The target is a DUF4065 domain-containing protein from a Candidatus Aenigmatarchaeota archaeon, possibly a single domain of it. Its site spans helices and loops rich in aromatic residues.

Target sequence: MGGILSINKKVLIYVIKKLRERRSFYGKLQVMKLMFLIDHFDVESKILTKNSFLGNEYIIYHFGPFSFEVSEEYDRIKDEELKNEVKLEEKIKEKVDLIIENFGKFNGWTLQEKCMKMLGISIEEKYKFMGLKISEIVKN

Starting sequence of the 63-residue minibinder: MTEVEELMEQLEALKEEAMQLPGPAKDEKIKEISKVMVKLRKASSPDDPEVNRLFDLVEDSLF

The predicted pose of the binder on its target:
């Protein structure tokens, strides 16, 4: 069933294809953290932003920042869809490419560590913040 | 067995258990898994290849 792809699904497909091309695709946890960084990390200033670039909402979860919406979209991607070229608006593609360039080599656990460090939350404190929205934690 | 080896065996067993659980119960087991992974990372070298491989396997199995 081919239909109109959401912006999330387009970005997810693009990310997965780029990671496979780089031979650095580790899995869903990795992709979830990259989506978080696309939404909330400004590469130039090296800070997390309060506003979400694609509009996804993230919470502190078992392995760091997590979005149920992104997770659901990821799970709906079919193998046949990964074969198709997706076109991203230039501004979106530019942000995504920059995040992949800076973070695409890391696995999901490593990205979790980096994201939690950026949030200023230690591993010991993670379950203290469980379920809290990232937009309520980030100051900028 | 060393502490690292004990934690790795524990983590493997928890991973196998979580794979058999439905959504909400799986989420609770994953919370337990995450705590063990934290302990294991603290008990091992930061770049331990066997620990890293097991972490990747856990990730691949559960997500």
């Amino acid at each position: 069933m081919g239909g109109i792809l959401s912006i999330n699904k387009k970005v997810l497909i693009y990310v997965i294809k780029k990671l496979r091309e780089r031979r650095s695709f580790y899995g869903k946890l990795q992709v979830m953290k990259l989506m978080f960084l696309i939404d909330h990390f400004d590469v130039e200033s090296k800070i997390l932003t309060k506003n979400s670039f694609l509009g996804n909402e993230y919470i502190i979860y078992h392995f760091g920042p997590f979005s149920f919406e992104v997770s659901e979209e990821y799970d709906r991607i079919k193998d046949e869809e990964l074969k198709n070229e997706v076109k991203l608006e230039e501004k979106i593609k530019e942000k995504v490419d920059l995040i992949i360039e800076n973070f695409g080599k890391f696995n999901g656990w490593t990205l979790q560590e980096k994201c939690m460090k950026m949030l200023g939350i230690s591993i010991e404190e993670k379950y203290k913040f469980m379920g809290l929205k990232i937009s309520e934690i980030v100051k900028n | 067995m060393t502490e690292v080896e004990e934690l790795m065996e524990q983590l493997e067993a928890l991973k196998e258990e979580a794979m058999q659980l439905p959504g909400p119960a799986k989420d609770e087991k994953i919370k337990e898994i995450s705590k063990v992974m934290v302990k294991l990372r603290k008990a091992s070298s930061p770049d331990d290849p066997e620990v890293n491989r097991l972490f990747d396997l856990v990730e691949d199995s559960l997500f």

The site includes the target's loop residues His62, Phe63 and Asn107 and helical residues Leu29, Trp109, Glu124 and Tyr127. All structures and outcomes are computed, not measured, and may not reflect real binding. Each design places replacements in the best binder so far, called the template.

Design 1, p.Asp27Gly + p.Asp56His, is predicted to be a step backward. In the template, Asp27 of helix 2 grazes target His62, and Asp56 of helix 3 hydrogen-bonds to target Asn107. The variant cannot be placed reliably, so its contacts are unknown, but glycine may loosen the helix and histidine may miss that bond.

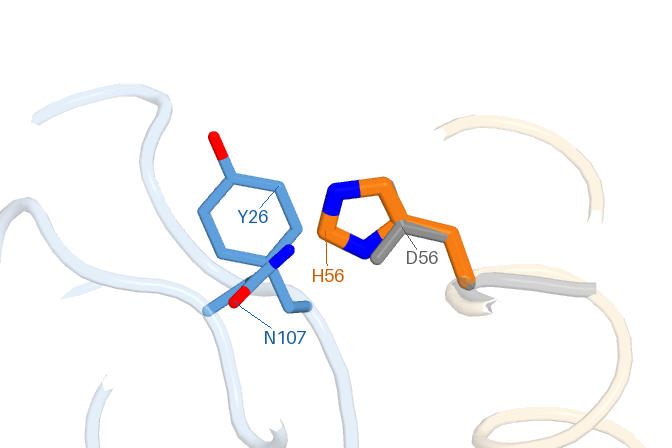
p.Asp56His, overlaid on the template's pose, near target Tyr26 and Asn107, with the old side chain gray, the new one orange and target residues blue. Only one of the repeated predictions is pictured each time, with dashes for its possible hydrogen bonds; the text follows the consensus of the predictions, so the two can differ.

After p.Asp27Gln + p.Ile30His, design 2 is expected to hold the target more loosely than the template does. Ile30 of helix 2 lies against target His62 and Phe63, where a polar ring may fit less well than an aliphatic chain. The new pose is uncertain.

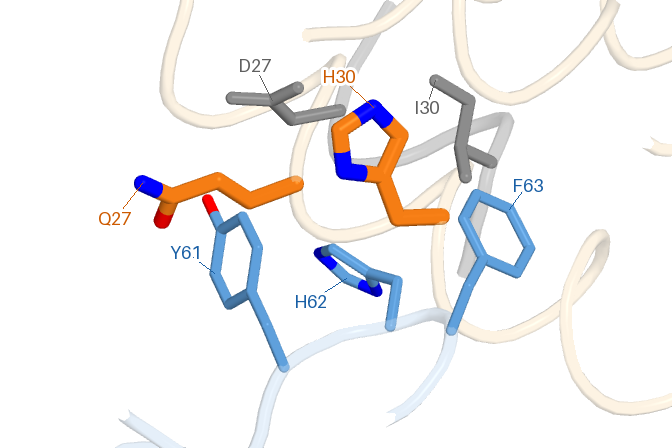
p.Asp27Gln + p.Ile30His beside target Tyr61, His62 and Phe63.

With p.Val38Tyr + p.Phe55Ile, the modelled association of design 3 deteriorates. Val38 of helix 2 meets target Trp109 and Ile123, and Phe55 of helix 3 also meets Trp109. No dependable pose emerges, but tyrosine may be too large for the space valine fills.

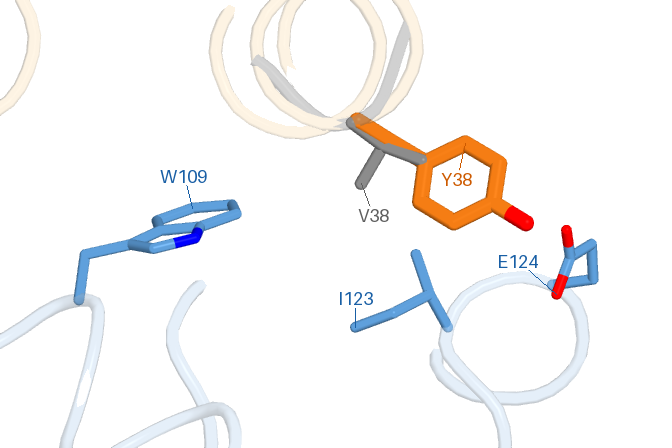
p.Val38Tyr, overlaid on the template's pose, with target Trp109, Ile123 and Glu124.

Predicted binding after p.Lys31Glu + p.Met37Arg, design 4, is weaker. On helix 2, Lys31 rests on target Tyr127 and Met37 on target Phe63 and Trp109. The variant's placement is unresolved. Glutamate reverses a charge beside an aromatic ring and arginine brings one to a hydrophobic patch, either of which could be costly.

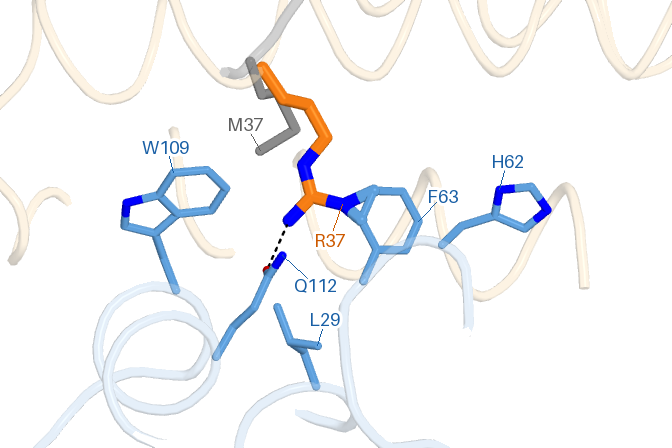
p.Met37Arg among target Leu29, His62, Phe63, Trp109 and Gln112.

In design 5, p.Lys31Asp + p.Asp56Leu diminishes computed binding. Aspartate is probably a poorer partner than lysine for target Tyr127, and a leucine side chain cannot hydrogen-bond to target Asn107. No reliable pose is available to confirm either explanation.

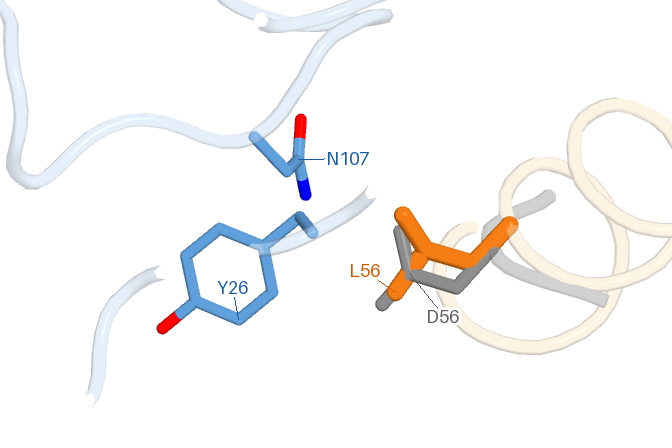
p.Asp56Leu near target Tyr26 and Asn107.

The predicted affinity of design 6, p.Ile33Leu + p.Glu59Lys, decreases. Ile33 of helix 2 only brushes target Phe63, while Glu59 of helix 3 lies against target Leu29. The charge reversal is the more drastic replacement, but the pose is uncertain and neither is tested alone.

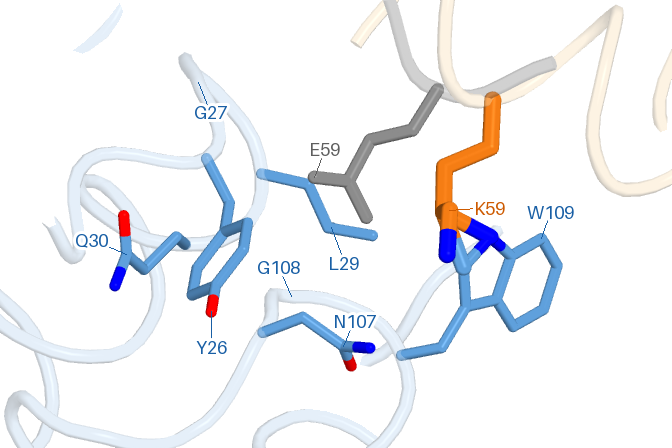
p.Glu59Lys with target Tyr26, Gly27, Leu29, Gln30, Asn107, Gly108 and Trp109.

Design 7, p.Phe55Leu + p.Glu59Asp, looks like a setback in the prediction. Both side chains shrink, one beside target Trp109 and the other beside target Leu29. Aspartate keeps the charge at position 59, so reach may matter there, although the variant has no trustworthy pose.

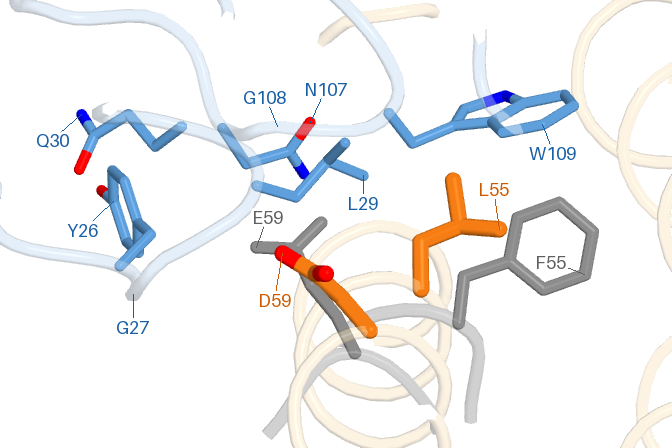
p.Phe55Leu + p.Glu59Asp with target Leu29, Trp109 and neighboring residues.

After p.Asp27Tyr + p.Arg41Glu, design 8 has a looser predicted grip than the template. Asp27 skims target His62, and Arg41 of helix 2 skims target Trp109 and Glu113. The new contacts are undetermined, but a glutamate at position 41 could repel Glu113.

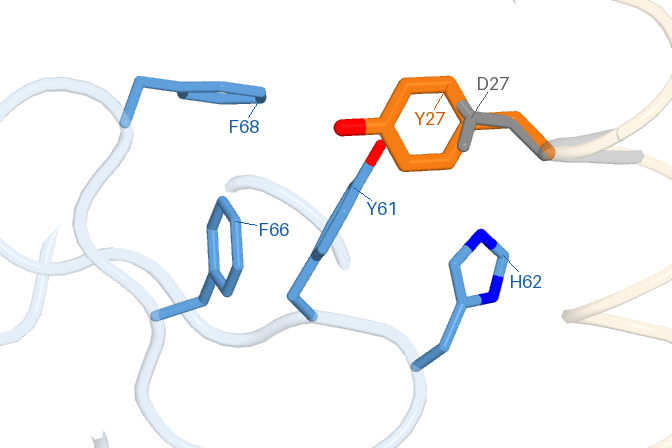
p.Asp27Tyr, overlaid on the template's pose, near target Tyr61, His62, Phe66 and Phe68.

With p.Lys31Leu + p.Arg41Val, the computed association of design 9 worsens, and its pose is unsettled. Long cationic side chains near target Tyr127 and Trp109 give way to shorter hydrophobic ones. Aromatic rings attract cations, so these positions may need more than a nonpolar surface.

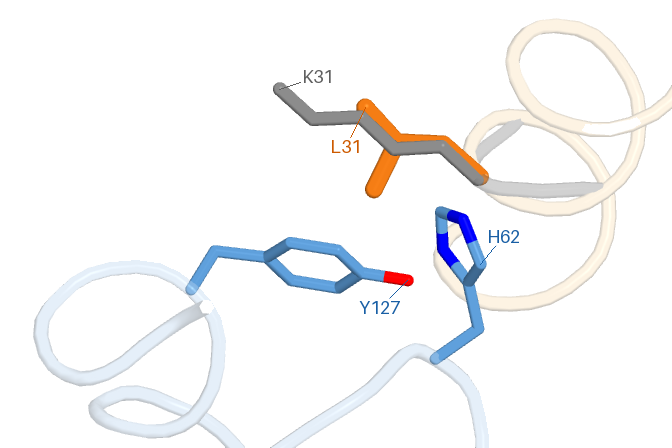
p.Lys31Leu, overlaid on the template's pose, beside target His62 and Tyr127.

Modelled binding after p.Ile30Leu + p.Phe55Gly, design 10, is about the same. Leu30 keeps target His62 but loses target Phe63, and Gly55 hardly reaches target Trp109. The binder appears to compensate: its Ile33 settles on target Phe63, its Val51 meets Trp109, and its terminal backbone hydrogen-bonds to target Lys28. The ring at position 55 thus seems dispensable in this setting. The template is unchanged.

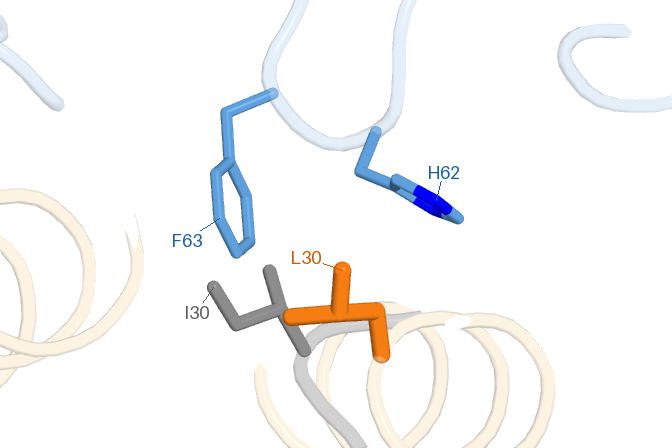
p.Ile30Leu beside target His62 and Phe63.

In design 11, p.Arg41Tyr + p.Phe55Ile lowers estimated binding and leaves the pose in doubt. Both positions adjoin target Trp109 in the template. Since design 10 tolerates losing Phe55, removal of the positive charge near target Glu113 is a plausible cause, though isoleucine may carry its own cost.

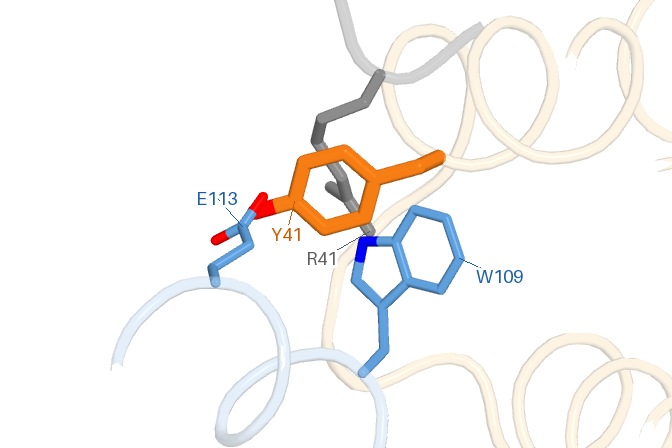
p.Arg41Tyr beside target Trp109 and Glu113.

The expected affinity of design 12, p.Ile30Phe + p.Lys42Arg, falls. Lys42 of helix 2 forms a salt bridge with target Glu124, which arginine could in principle keep. Phenylalanine may instead crowd target His62 and Phe63, but the variant is not placed well enough to tell.

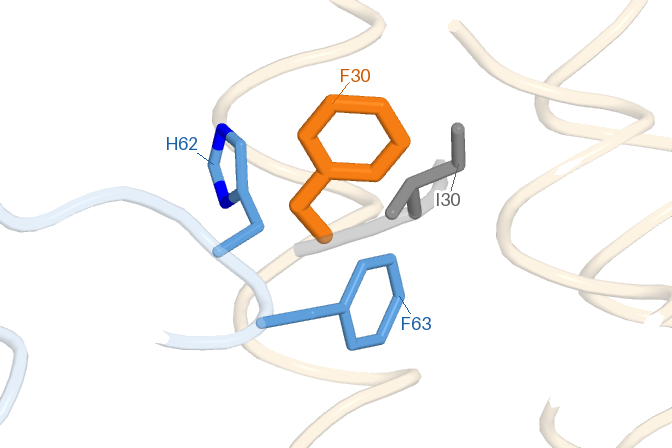
p.Ile30Phe beside target His62 and Phe63.

Design 13, p.Arg41Met + p.Asp56Val, is modelled as a loss, with no firm pose. Methionine keeps much of arginine's length near target Trp109 and Glu113 but lacks its charge. Valine cannot supply the side-chain hydrogen bond to target Asn107 and is also a poor helix former.

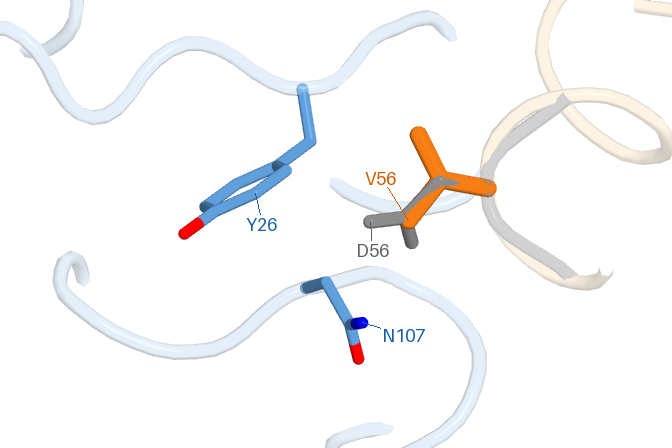
p.Asp56Val, overlaid on the template's pose, near target Tyr26 and Asn107.

After p.Phe55Ile + p.Asp56Leu, design 14 is predicted to hold on less tightly than the template. These adjacent residues face target Trp109 and Asn107, respectively. The pose is again unreliable, but the result agrees with the other Asp56 variants in suggesting that its hydrogen bond matters.

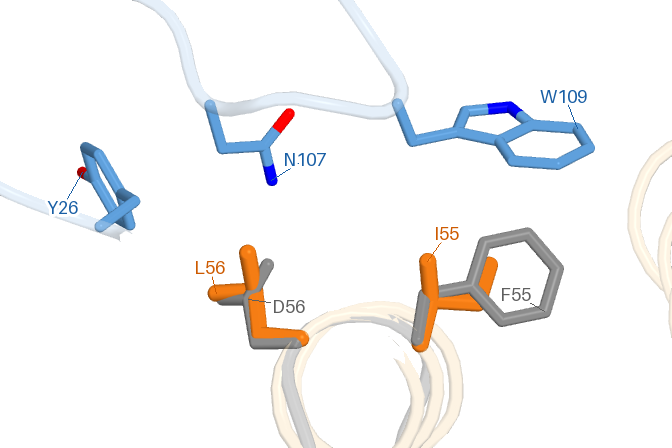
p.Phe55Ile + p.Asp56Leu, overlaid on the template's pose, with target Tyr26, Asn107 and Trp109.

With p.Lys31Arg + p.Phe63Gln, the predicted association of design 15 improves greatly. Arg31 stays on target Tyr127 and keeps the positive charge. In the terminal loop, the binder's Phe63 contacts only the target's Phe63, whereas Gln63 lies against target Leu29, Tyr61, Phe63 and Phe66 and hydrogen-bonds through its backbone to target Lys28.

Elsewhere, binder Asp27 closes on target His62 and binder Asp60 hydrogen-bonds to the Lys28 backbone, while binder Val38 loses target Ile123. The slimmer, flexible glutamine may let the terminus seat more fully, although the replacements cannot be credited separately. This design becomes the template.

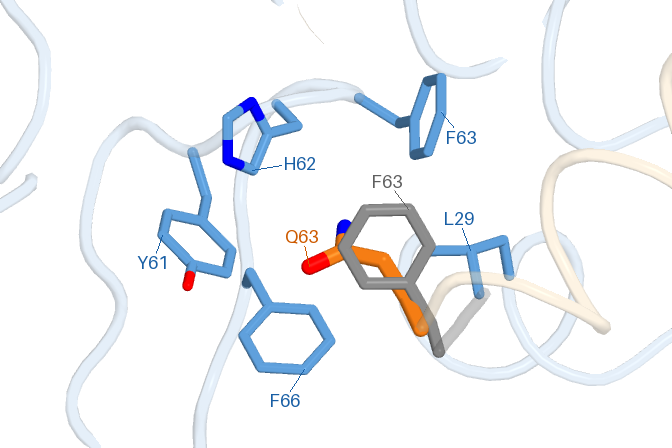
p.Phe63Gln, with the old binder overlaid on the new pose, among target Leu29, Tyr61, His62, Phe63 and Phe66.

Computed binding after p.Met37Phe + p.Asp60His, design 16, is far weaker than that of the new template. A rigid ring may not fit against target Phe63 and Trp109 as flexible Met37 does, and histidine may break the bond from Asp60 of helix 3 to the target's Lys28 backbone. The variant has no credible pose.

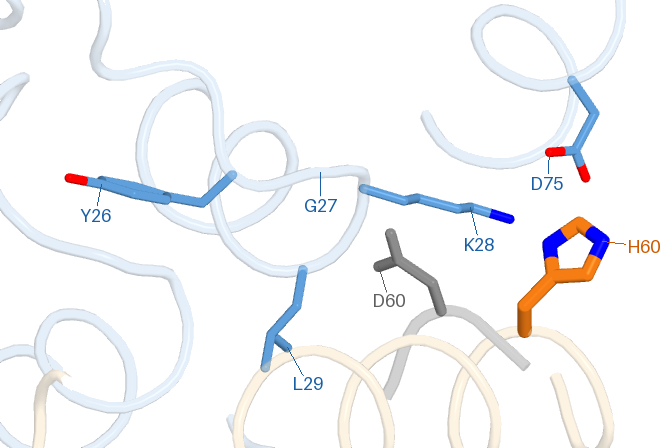
p.Asp60His with target Tyr26, Gly27, Lys28, Leu29 and Asp75.

In design 17, p.Ser34Asn + p.Val38Ile boosts estimated binding. In the template, Ser34 of helix 2 hydrogen-bonds to target Lys126 and touches target Tyr127. Asn34 keeps these contacts and adds hydrogen bonds to Tyr127 and the target's His62 backbone, both of which serine makes in the starting design. Val38 meets only target Trp109, while Ile38 also reaches target Ile123 and Glu124. Slightly longer side chains appear to close gaps, and both replacements are carried forward.

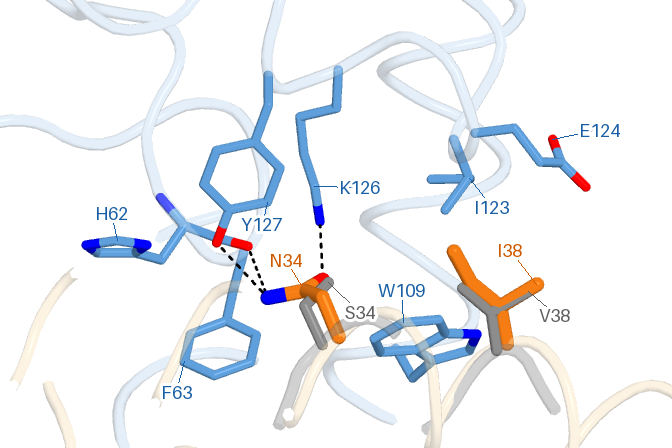
p.Ser34Asn + p.Val38Ile with target His62, Phe63, Trp109, Ile123, Glu124, Lys126 and Tyr127.

Design 17, p.Lys31Arg + p.Ser34Asn + p.Val38Ile + p.Phe63Gln relative to the start, is the best overall. Its interface is confidently modelled, and its predicted binding far exceeds that of the starting design.

Final sequence: MTEVEELMEQLEALKEEAMQLPGPAKDEKIREINKVMIKLRKASSPDDPEVNRLFDLVEDSLQ

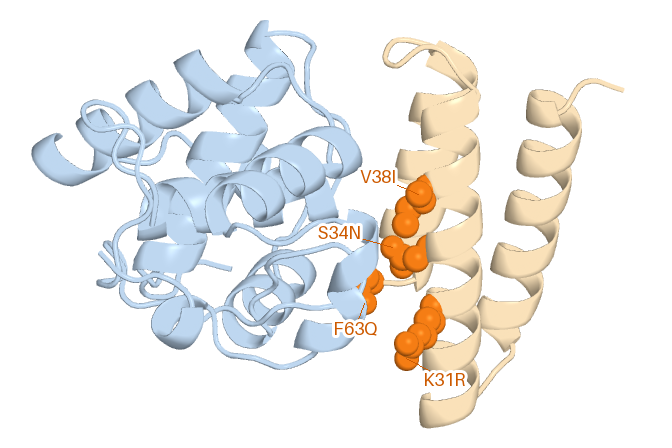
The final complex, with the target pale blue, the binder pale orange and side chains that differ from the start as orange spheres.

On binder helix 2, the predictions favor medium-sized, nonaromatic hydrophobic residues: Ile30 against target His62 and Phe63, Met37 against target Phe63 and Trp109, and Ile38 against target Trp109 and Ile123. Around these, they favor Asp27 and Asn34 for hydrogen bonds near target His62, and cations at positions 31, 41 and 42, facing target Tyr127, Trp109 and Glu124, respectively.

On helix 3 and the terminus, they favor Asp56 bonded to target Asn107, Glu59 reaching target Leu29 and the Trp109 backbone, Asp60 bonded to the target's Lys28 backbone, and a flexible Gln63 beside the target's aromatic loop. Binder Phe55 contacts Trp109 but appears less critical. Because every replacement is tested in a pair, the cautions are provisional: the predictions disfavor rings at binder positions 30, 37 and 38, a charge at 37, loss of positive charge at 31 or 41, and replacement of the acidic residues at 27, 56, 59 and 60.